# Designing an antibody Fv against a Salinactinospora immunity protein

The target was a contact-dependent growth inhibition system immunity protein from Salinactinospora qingdaonensis, possibly a single domain of it.

Target sequence: MSVAKGLDLLFEGYFHQDWDLDYSSREEVIRAFVQEGPRENASLALAEIDDILAEDVPERKLNKWFRHDIGSTFANEFPHPKWRNALLWYRDQLAGEIAAKDDPTAEEGAGGASF

Starting Fv: VH: QVQLVQSGAEVKKPGSSVKVSCKASGGTSRRYRLSWVRQAPGQGLEWMGWILNKYNVKNYAQKFQGRVIITADESSNTAYMELNSLKSEDTAVYYCAKKDKYYDDSGQPIPIKAFLIWGQGTMVTVSS VL: DIVLTQTPLSLPVSLGDQASISCRSSQSLLHSDGNTYLHWYLQKPGQSPKLLIYKVSNRFSGVPDRFSGSGSGTDFTLKISRVEAEDLGVYFCSQSVYGAGITFGAGTKLELK

A model of the two together, with the target as the first chain:
Amino acid sequence: MSVAKGLDLLFEGYFHQDWDLDYSSREEVIRAFVQEGPRENASLALAEIDDILAEDVPERKLNKWFRHDIGSTFANEFPHPKWRNALLWYRDQLAGEIAAKDDPTAEEGAGGASF
Amino acid sequence: QVQLVQSGAEVKKPGSSVKVSCKASGGTSRRYRLSWVRQAPGQGLEWMGWILNKYNVKNYAQKFQGRVIITADESSNTAYMELNSLKSEDTAVYYCAKKDKYYDDSGQPIPIKAFLIWGQGTMVTVSS
Amino acid sequence: DIVLTQTPLSLPVSLGDQASISCRSSQSLLHSDGNTYLHWYLQKPGQSPKLLIYKVSNRFSGVPDRFSGSGSGTDFTLKISRVEAEDLGVYFCSQSVYGAGITFGAGTKLELK
């Protein structure tokens, strides 16, 4: 698997060892990752997840890749221990937050600030 | 507990720039979010922005967009705040600050999300 | 952005007085996790701010019990039951309810009459 710069930023940058000093949930971290940084970082992370899922990679190889190649210290405990299920969840969260950022005229249903 | 040590006081002329450093030491994490906060004489605290010390990811308060540059050097655990096109109203004490873990008497982590660690402050005086 | 409005901006006291400082937020500071992220800092002359009260009413380590915080939603109060000389300085309320951004009230200077 190739270097995943978007996922590295998400899991090493935003989900660093002390991420809960700023955020109360994984959903909140993902929202912040999409809202606080350049949009292309979120788009890249989403594309990287899609590429991994399309390759049908065995769980053992996914675990090796995340712990050794990306160097992530973040456990994939949510909501299921399998990395594929975690990736599906992160993909859905990222896609939702990107869509919300792309439609800034959406009403309060998106949470956070209103104008 | 982490300690934040800032560079010394500076006297600057209007139109110039200042770069204040903030070195972190003694922490439990190499990766952290650091904020810059300033205080003009007799005034309140004003949040300027934050940086994640890796990947150069940052966010600035709207008031300072275009004038402030926050950077970090992960290898030295040092963050920098540069303020350009200085004016007399930029005379202030500049602080770096970060959140940290806090534990109750039973040793349980408490999610407080407040600045626990502050640098000593750097006085920047802008005068002609 | 969430705006915090402190009153009063200056609070002259005699030692031994009770002091009360108000902080009003433009938006609720109640997070969906059930916590209210309103904090109080004390800044003594020539020093950095130090955390005094976190999440409305919790005293930080080493803070005397003459300090108490209360409130909910958008309206918050800090009280000092008997002001001592070491309590003089500027008090700031602060919020950290959404994201990594933090905002502060303008401050209340507690000073001798």
């Amino acid at each position: 698997m190739s270097v995943a710069k978007g996922l590295d930023l998400l899991f090493e940058g935003y989900f660093h060892q002390d991420w809960d000093l700023d955020y109360s949930s994984r959903e909140e971290v993902i929202r912040a990752f999409v809202q606080e940084g350049p949009r292309e970082n979120a788009s890249l992370a989403l594309a990287e997840i899609d590429d991994i899922l399309a390759e049908d990679v065995p769980e053992r190889k996914l675990n090796k890749w995340f712990r050794h190649d990306i160097g992530s210290t973040f456990a994939n405990e949510f909501p299921h221990p399998k990395w594929r299920n975690a990736l599906l969840w992160y993909r859905d969260q990222l896609a939702g937050e990107i869509a919300a950022k792309d439609d800034p005229t959406a009403e309060e249903g998106a949470g956070g600030a209103s104008f | 507990q982490v300690q934040l040590v800032q560079s010394g006081a500076e006297v600057k002329k209007p139109g110039s720039s200042v770069k204040v450093s903030c070195k972190a030491s003694g922490g439990t994490s190499r990766r952290y979010r650091l904020s810059w906060v300033r205080q003009a004489p007799g005034q309140g605290l004003e949040w300027m922005g934050w940086i994640l010390n890796k990947y150069n990811v940052k966010n600035y308060a709207q008031k300072f967009q275009g004038r402030v540059i926050i950077t970090a050097d992960e290898s030295s655990n040092t963050a920098y705040m540069e303020l350009n096109s200085l004016k007399s109203e930029d005379t202030a004490v500049y602080y770096c600050a970060k959140k940290d873990k806090y534990y109750d008497d039973s040793g349980q982590p408490i999610p407080i999300k407040a600045f626990l660690i502050w640098g000593q402050g750097t006085m920047v005086t802008v005068s002609s | 952005d969430i705006v915090l409005t402190q009153t009063p901006l200056s609070l002259p006291v005699s030692l031994g007085d009770q002091a009360s400082i108000s902080c009003r937020s433009s938006q609720s500071l109640l997070h969906s996790d059930g916590n209210t992220y309103l904090h109080w800092y004390l800044q003594k002359p020539g020093q950095s701010p130090k955390l005094l009260i976190y999440k409305v009413s919790n005293r930080f380590s080493g803070v005397p019990d003459r300090f108490s915080g209360s409130g909910s939603g958008t309206d918050f109060t800090l009280k000092i039951s008997r002001v001592e000389a070491e309590d003089l300085g500027v008090y700031f309320c602060s919020q950290s309810v959404y994201g990594a951004g933090i905002t502060f009230g303008a401050g209340t200077k507690l000073e001798l009459k």

The site combined helical residues, including Leu9, Glu12 to Tyr14, Asp20 to Asp22, Glu28 and Glu36, with loop residues such as His16 to Asp18, Tyr23 and Ser24. Initially, VH Arg31, Arg33, Lys99 and Lys101 formed salt bridges with this acidic surface.

All structures and binding changes were computed predictions, not measurements. Numbering runs sequentially along each chain, and residues without a VH or VL label belong to the target.

## 1. Replacements in CDR-H1 and CDR-L3

Here is what VH Arg30→Ser, VH Arg31→Asn and VL Gly99→Ala did: they left predicted affinity about unchanged. VH Asn31 traded the Glu12 salt bridge for hydrogen bonding to the backbone of Glu12 and Gly13, while VL Ala99 packed against Asp22 and Tyr23. VH position 30 had no lasting contact either way. Gains and losses may have cancelled, and the starting Fv remained the working design.

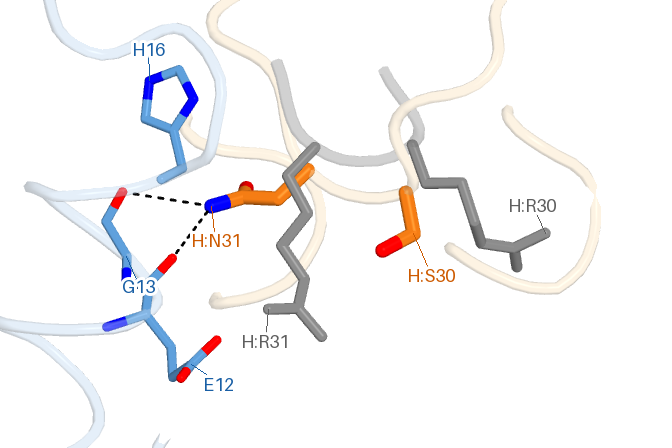
VH Arg31→Asn and Arg30→Ser near Glu12, Gly13 and His16, with old side chains gray, new ones orange and target residues blue. In every panel, a dashed line is a polar contact in that particular model; the text counts only contacts that most of the models share.

## 2. Replacements across the VH loops

Basically, VH Arg33→Pro, Tyr55→Val and Asp100→Glu pushed predicted binding sharply downward. No reliable complex emerged. VH Arg33 had bridged Asp22 and Glu36 and hydrogen-bonded to Tyr23, which proline cannot do. Valine likewise lacks the hydroxyl that VH Tyr55 offered Asp8, so either loss could have mattered.

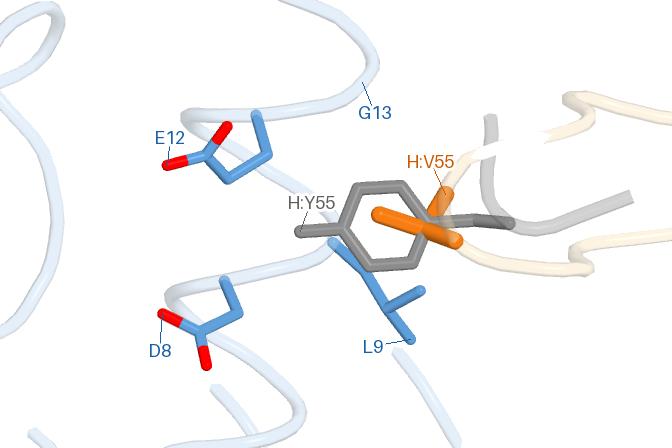
VH Tyr55→Val with Asp8, Leu9, Glu12 and Gly13.

## 3. Replacements in CDR-H2, CDR-H3 and CDR-L1

When it came to VH Trp50→His, VH Asp100→Leu and VL His31→Ile, modelled binding got much worse. The Fv could not be placed confidently. Previously, VH Trp50 had rested against Glu36 and VL His31 had hydrogen-bonded to Glu28. A smaller ring and a nonpolar side chain plausibly weakened those supports.

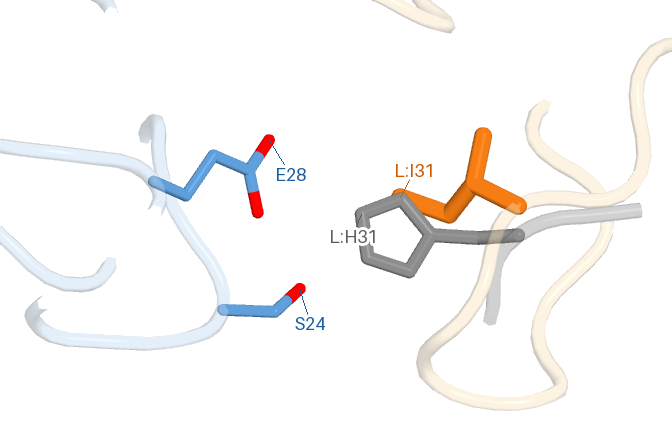
VL His31→Ile, overlaid on the earlier pose, with Ser24 and Glu28.

## 4. Replacements in CDR-H1 and CDR-L1

According to the prediction, the variant with VH Arg31→Asn, VH Tyr32→Pro and VL Asn35→Asp bound better than the working design. VH Asn31 gave up Glu12 to pack against Leu21, and VH Pro32 settled against His16, which tyrosine had only grazed. VH Arg30 gained a salt bridge to Asp18, while VL Asp35 made no stable contact. Proline may have reshaped the loop, though its effect was not isolated. All three replacements entered the working design.

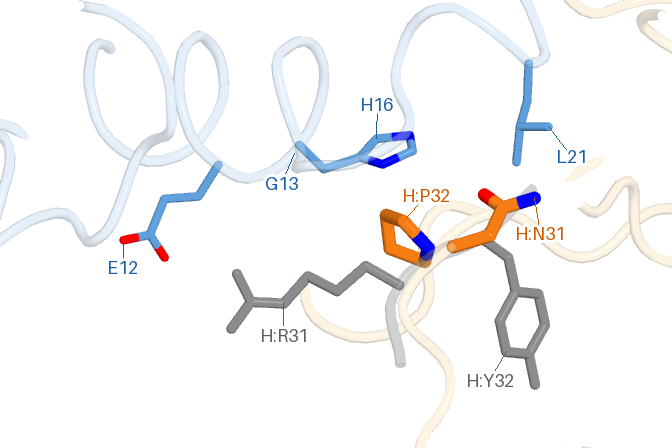
VH Arg31→Asn and Tyr32→Pro with Glu12, Gly13, His16 and Leu21.

## 5. Replacements across the VH loops

VH Arg30→Ser, Tyr55→Ala, Lys58→Thr and Lys101→Arg, placed in the working design, shifted predicted binding favorably. VH Arg101 formed salt bridges with Asp18 and Asp20, where lysine had bridged only Asp20; arginine's broad charged group suits neighboring carboxylates. VH Ser30 held Asp18 through a hydrogen bond instead of a salt bridge. VH Ala55 lay against Gly13 and Tyr14, giving up tyrosine's packing on Leu9 and Glu12, and VH Thr58 had no persistent contact. The four were carried forward together.

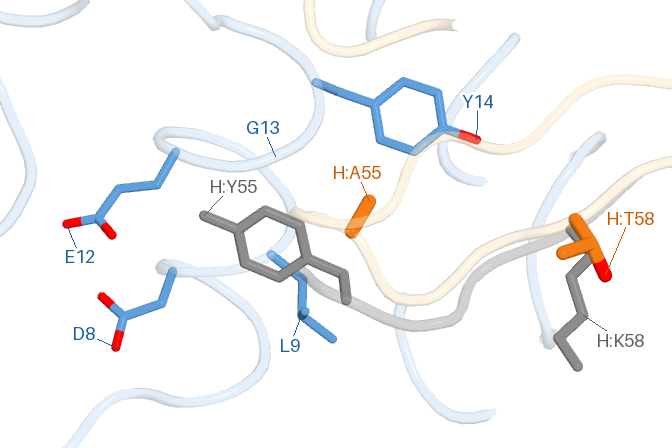
VH Tyr55→Ala and Lys58→Thr with Leu9, Glu12, Gly13 and Tyr14.

## 6. Replacements in CDR-H2

Here is what VH Leu52→Met, Asn56→Pro and Val57→Ile did: they lowered predicted affinity. VH Met52 added Gly13 to its Tyr14 contact, and VH Ile57 moved from Gly37 to Tyr14, which VH Ala55 lost. VH Pro56 made no lasting contact. Crowding around Tyr14 or a strained loop might explain the decline, and the variant was dropped.

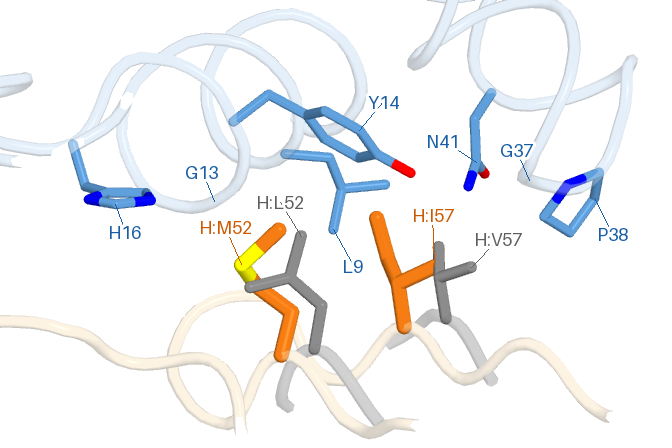
VH Val57→Ile and Leu52→Met with Gly13, Tyr14 and Gly37.

## 7. Replacements in CDR-H2 and CDR-H3

Basically, VH Ala55→Leu, Val57→Phe, Arg101→Glu and Lys113→Val drove modelled binding far down. No dependable pose was found. Glutamate put negative charge where VH Arg101 had paired with Asp18 and Asp20, probably causing repulsion. Valine could not reproduce the Ser24 hydrogen bond of VH Lys113, and the bulkier CDR-H2 residues may have fitted poorly.

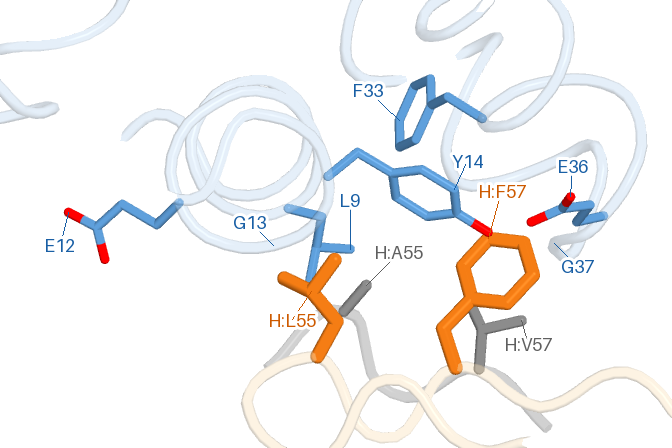
VH Ala55→Leu and Val57→Phe, overlaid on the earlier pose, with Gly13, Tyr14 and Gly37.

## 8. Replacements across the VH loops

When it came to VH Arg33→His, Ala55→Trp and Lys113→Arg, predicted binding got worse. VH His33 only brushed Tyr23, forfeiting the salt bridges to Asp22 and Glu36. VH Trp55 reached Asp8, Leu9 and Glu12, and VH Arg113 added hydrogen bonds to the backbone of Leu21 and Asp22. These gains apparently did not make up for the lost charge pairing.

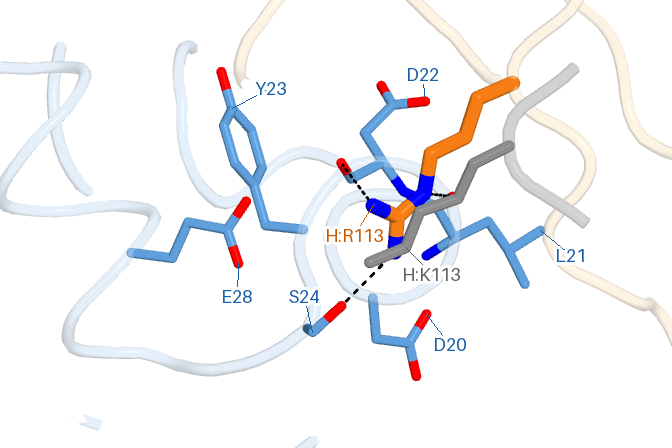
VH Lys113→Arg with Leu21, Asp22, Tyr23 and Ser24.

## 9. Replacements across the VH loops

According to the prediction, the variant with VH Asn31→Ala, Pro32→Ser, Thr58→Asn and Lys99→Arg bound far worse than the working design. VH Ala31 touched His16 instead of Asp18 and Leu21, VH Ser32 scarcely reached His16, and VH Ser30 lost Gln17 and Asp18. VH Arg99 kept the Asp22 salt bridge but not lysine's hydrogen bond to the Leu21 backbone. Preserving charge was apparently insufficient when the surrounding fit loosened.

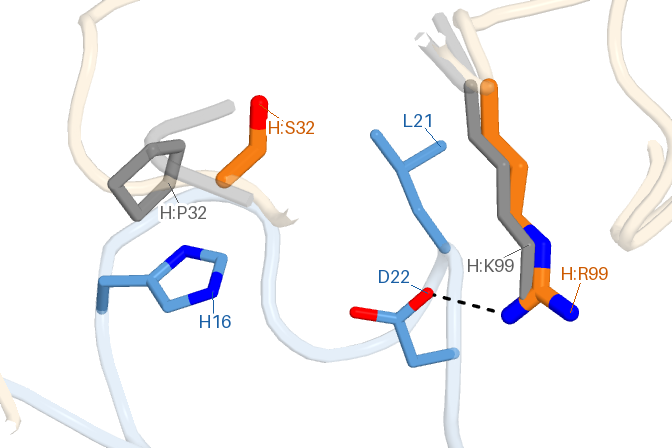
VH Lys99→Arg and Pro32→Ser with His16, Leu21 and Asp22.

## 10. Replacements in the VH loops and CDR-L3

VH Asn31→Val, VH Leu52→Phe, VH Lys113→Leu and VL Val97→Phe, placed in the working design, shifted predicted binding very unfavorably. The complex was too uncertain to interpret. VH Lys113 had lain along Leu21, Asp22 and Tyr23 while hydrogen-bonding to Ser24. Leucine lacks that reach and charge, and the added hydrophobic bulk probably suited this polar site poorly.

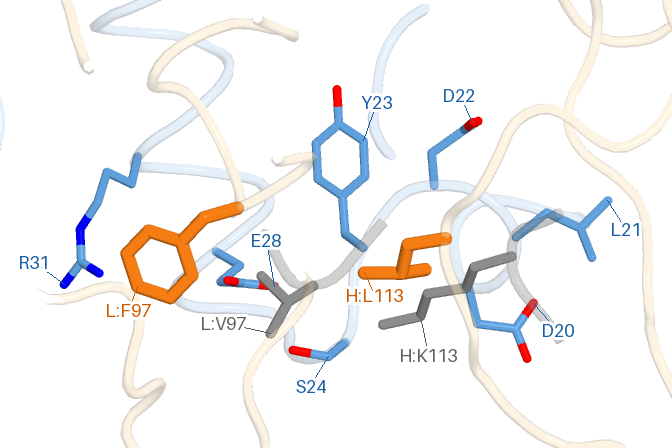
VH Lys113→Leu and VL Val97→Phe with Asp22, Tyr23, Ser24 and Glu28.

## 11. Replacements in CDR-H1 and CDR-H3

Here is what VH Ser30→Tyr, Lys99→His and Arg101→Lys did: they greatly lowered predicted affinity. VH His99 hydrogen-bonded to Asp22 but lost the salt bridge and its hold on Leu21. VH Lys101 bridged Asp18 without Asp20, and VH Tyr30 packed against Asp18 without serine's hydrogen bond. Since earlier working designs had tolerated VH Lys101, the shorter, mostly neutral histidine was a likelier cause.

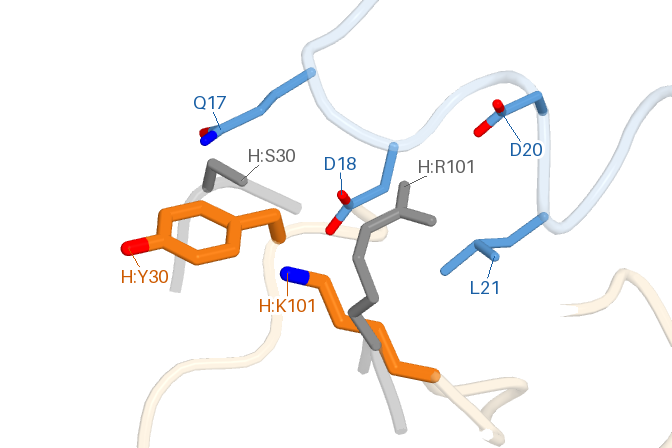
VH Arg101→Lys and Ser30→Tyr with Gln17, Asp18, Asp20 and Leu21.

## 12. Replacements in the VH loops and CDR-L1

Basically, VH Arg33→Phe, VH Asn59→Phe, VH Arg101→Asn and VL Tyr37→Trp sent modelled binding steeply downward. The Fv adopted a different pose, with VH Phe33 against Ile52, Glu55 and Val57, VH Phe59 against Pro58, and VH Asn101 hydrogen-bonded to Asp51. Removing the arginines probably released the original acidic site, and the new contacts did not compensate.

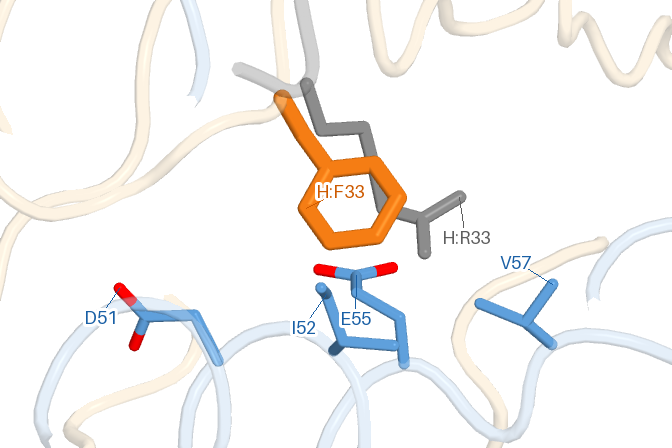
VH Arg33→Phe, with the old binder overlaid on the new pose, near Asp51, Ile52, Glu55 and Val57.

## 13. Replacements in CDR-H1 and CDR-H2

When it came to VH Arg33→Phe, Leu52→Pro and Lys54→Arg, predicted binding got much worse. No trustworthy arrangement emerged. Phenylalanine could not pair with Asp22 and Glu36, and proline may have distorted the loop where VH Leu52 had met Tyr14. Added arginine at the peripheral VH position 54 did not rescue the variant.

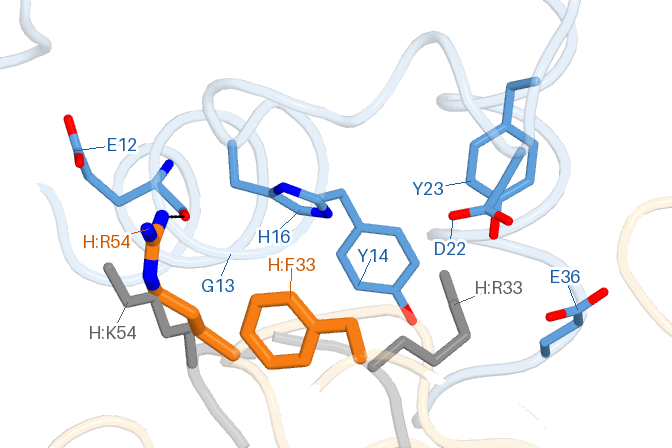
VH Arg33→Phe and Lys54→Arg with Glu12, Asp22, Tyr23 and Glu36.

## 14. Replacements in CDR-H3, CDR-L1 and CDR-L3

According to the prediction, the variant with VH Asp100→Met, VH Arg101→Asn, VL Tyr37→Lys and VL Tyr98→Phe bound worse than the working design. VH Asn101 offered Asp18 a hydrogen bond in place of the salt bridges to Asp18 and Asp20, and the other replaced positions stayed marginal or out of contact. VH Arg33 also lost its Glu36 salt bridge, again suggesting that charge pairing mattered.

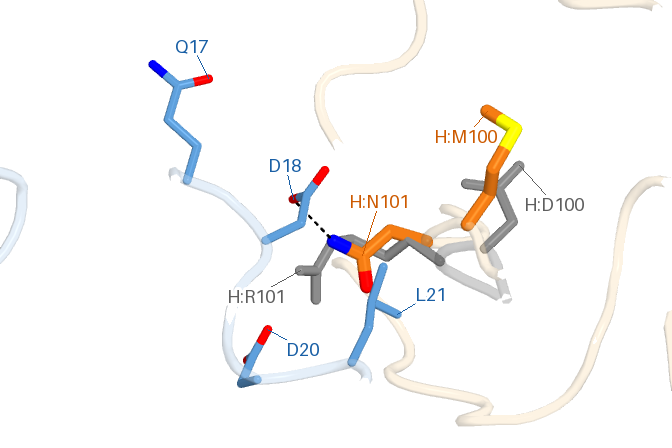
VH Arg101→Asn and Asp100→Met with Gln17, Asp18, Asp20 and Leu21.

## What the predictions favored

The best design was variant 5, carrying VH Ser30, Asn31, Pro32, Ala55, Thr58 and Arg101, plus VL Asp35. It was predicted to bind far better than the starting Fv, with moderate confidence in its interface.

Final Fv: VH: QVQLVQSGAEVKKPGSSVKVSCKASGGTSSNPRLSWVRQAPGQGLEWMGWILNKANVTNYAQKFQGRVIITADESSNTAYMELNSLKSEDTAVYYCAKKDRYYDDSGQPIPIKAFLIWGQGTMVTVSS VL: DIVLTQTPLSLPVSLGDQASISCRSSQSLLHSDGDTYLHWYLQKPGQSPKLLIYKVSNRFSGVPDRFSGSGSGTDFTLKISRVEAEDLGVYFCSQSVYGAGITFGAGTKLELK

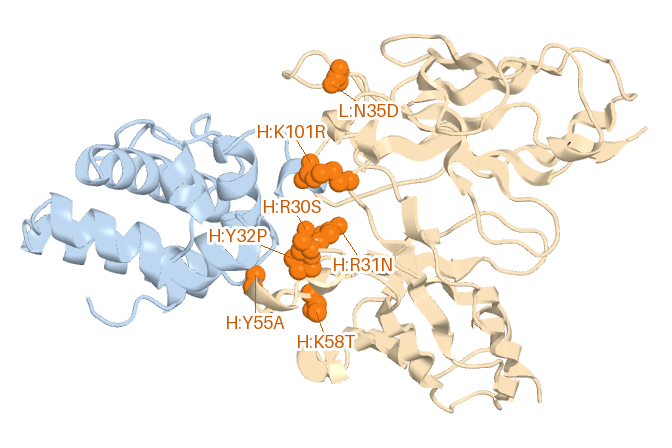
The final complex, with the target pale blue, the binder pale orange and side chains differing from the start as orange spheres.

The predictions favored long, positive side chains at the center: VH Arg33 for Asp22 and Glu36, VH Lys99 for Asp22 and the Leu21 backbone, and VH Arg101 for Asp18 and Asp20. VH Lys113 and VL Asp33 supplied hydrogen bonds to Ser24, and VL His31 to Glu28.

Around these, the favored design used compact VH Ser30, Asn31 and Pro32 along His16 to Leu21. Modest nonpolar VH Leu52, Ala55 and Val57 covered Gly13, Tyr14 and Gly37, while VH Trp50 packed against Glu36.

The predictions disfavored neutralizing or reversing the central charges, disturbing the fitted CDR-H1, and adding bulk or proline to CDR-H2. Because replacements always came in groups, these preferences remained inferences about individual positions.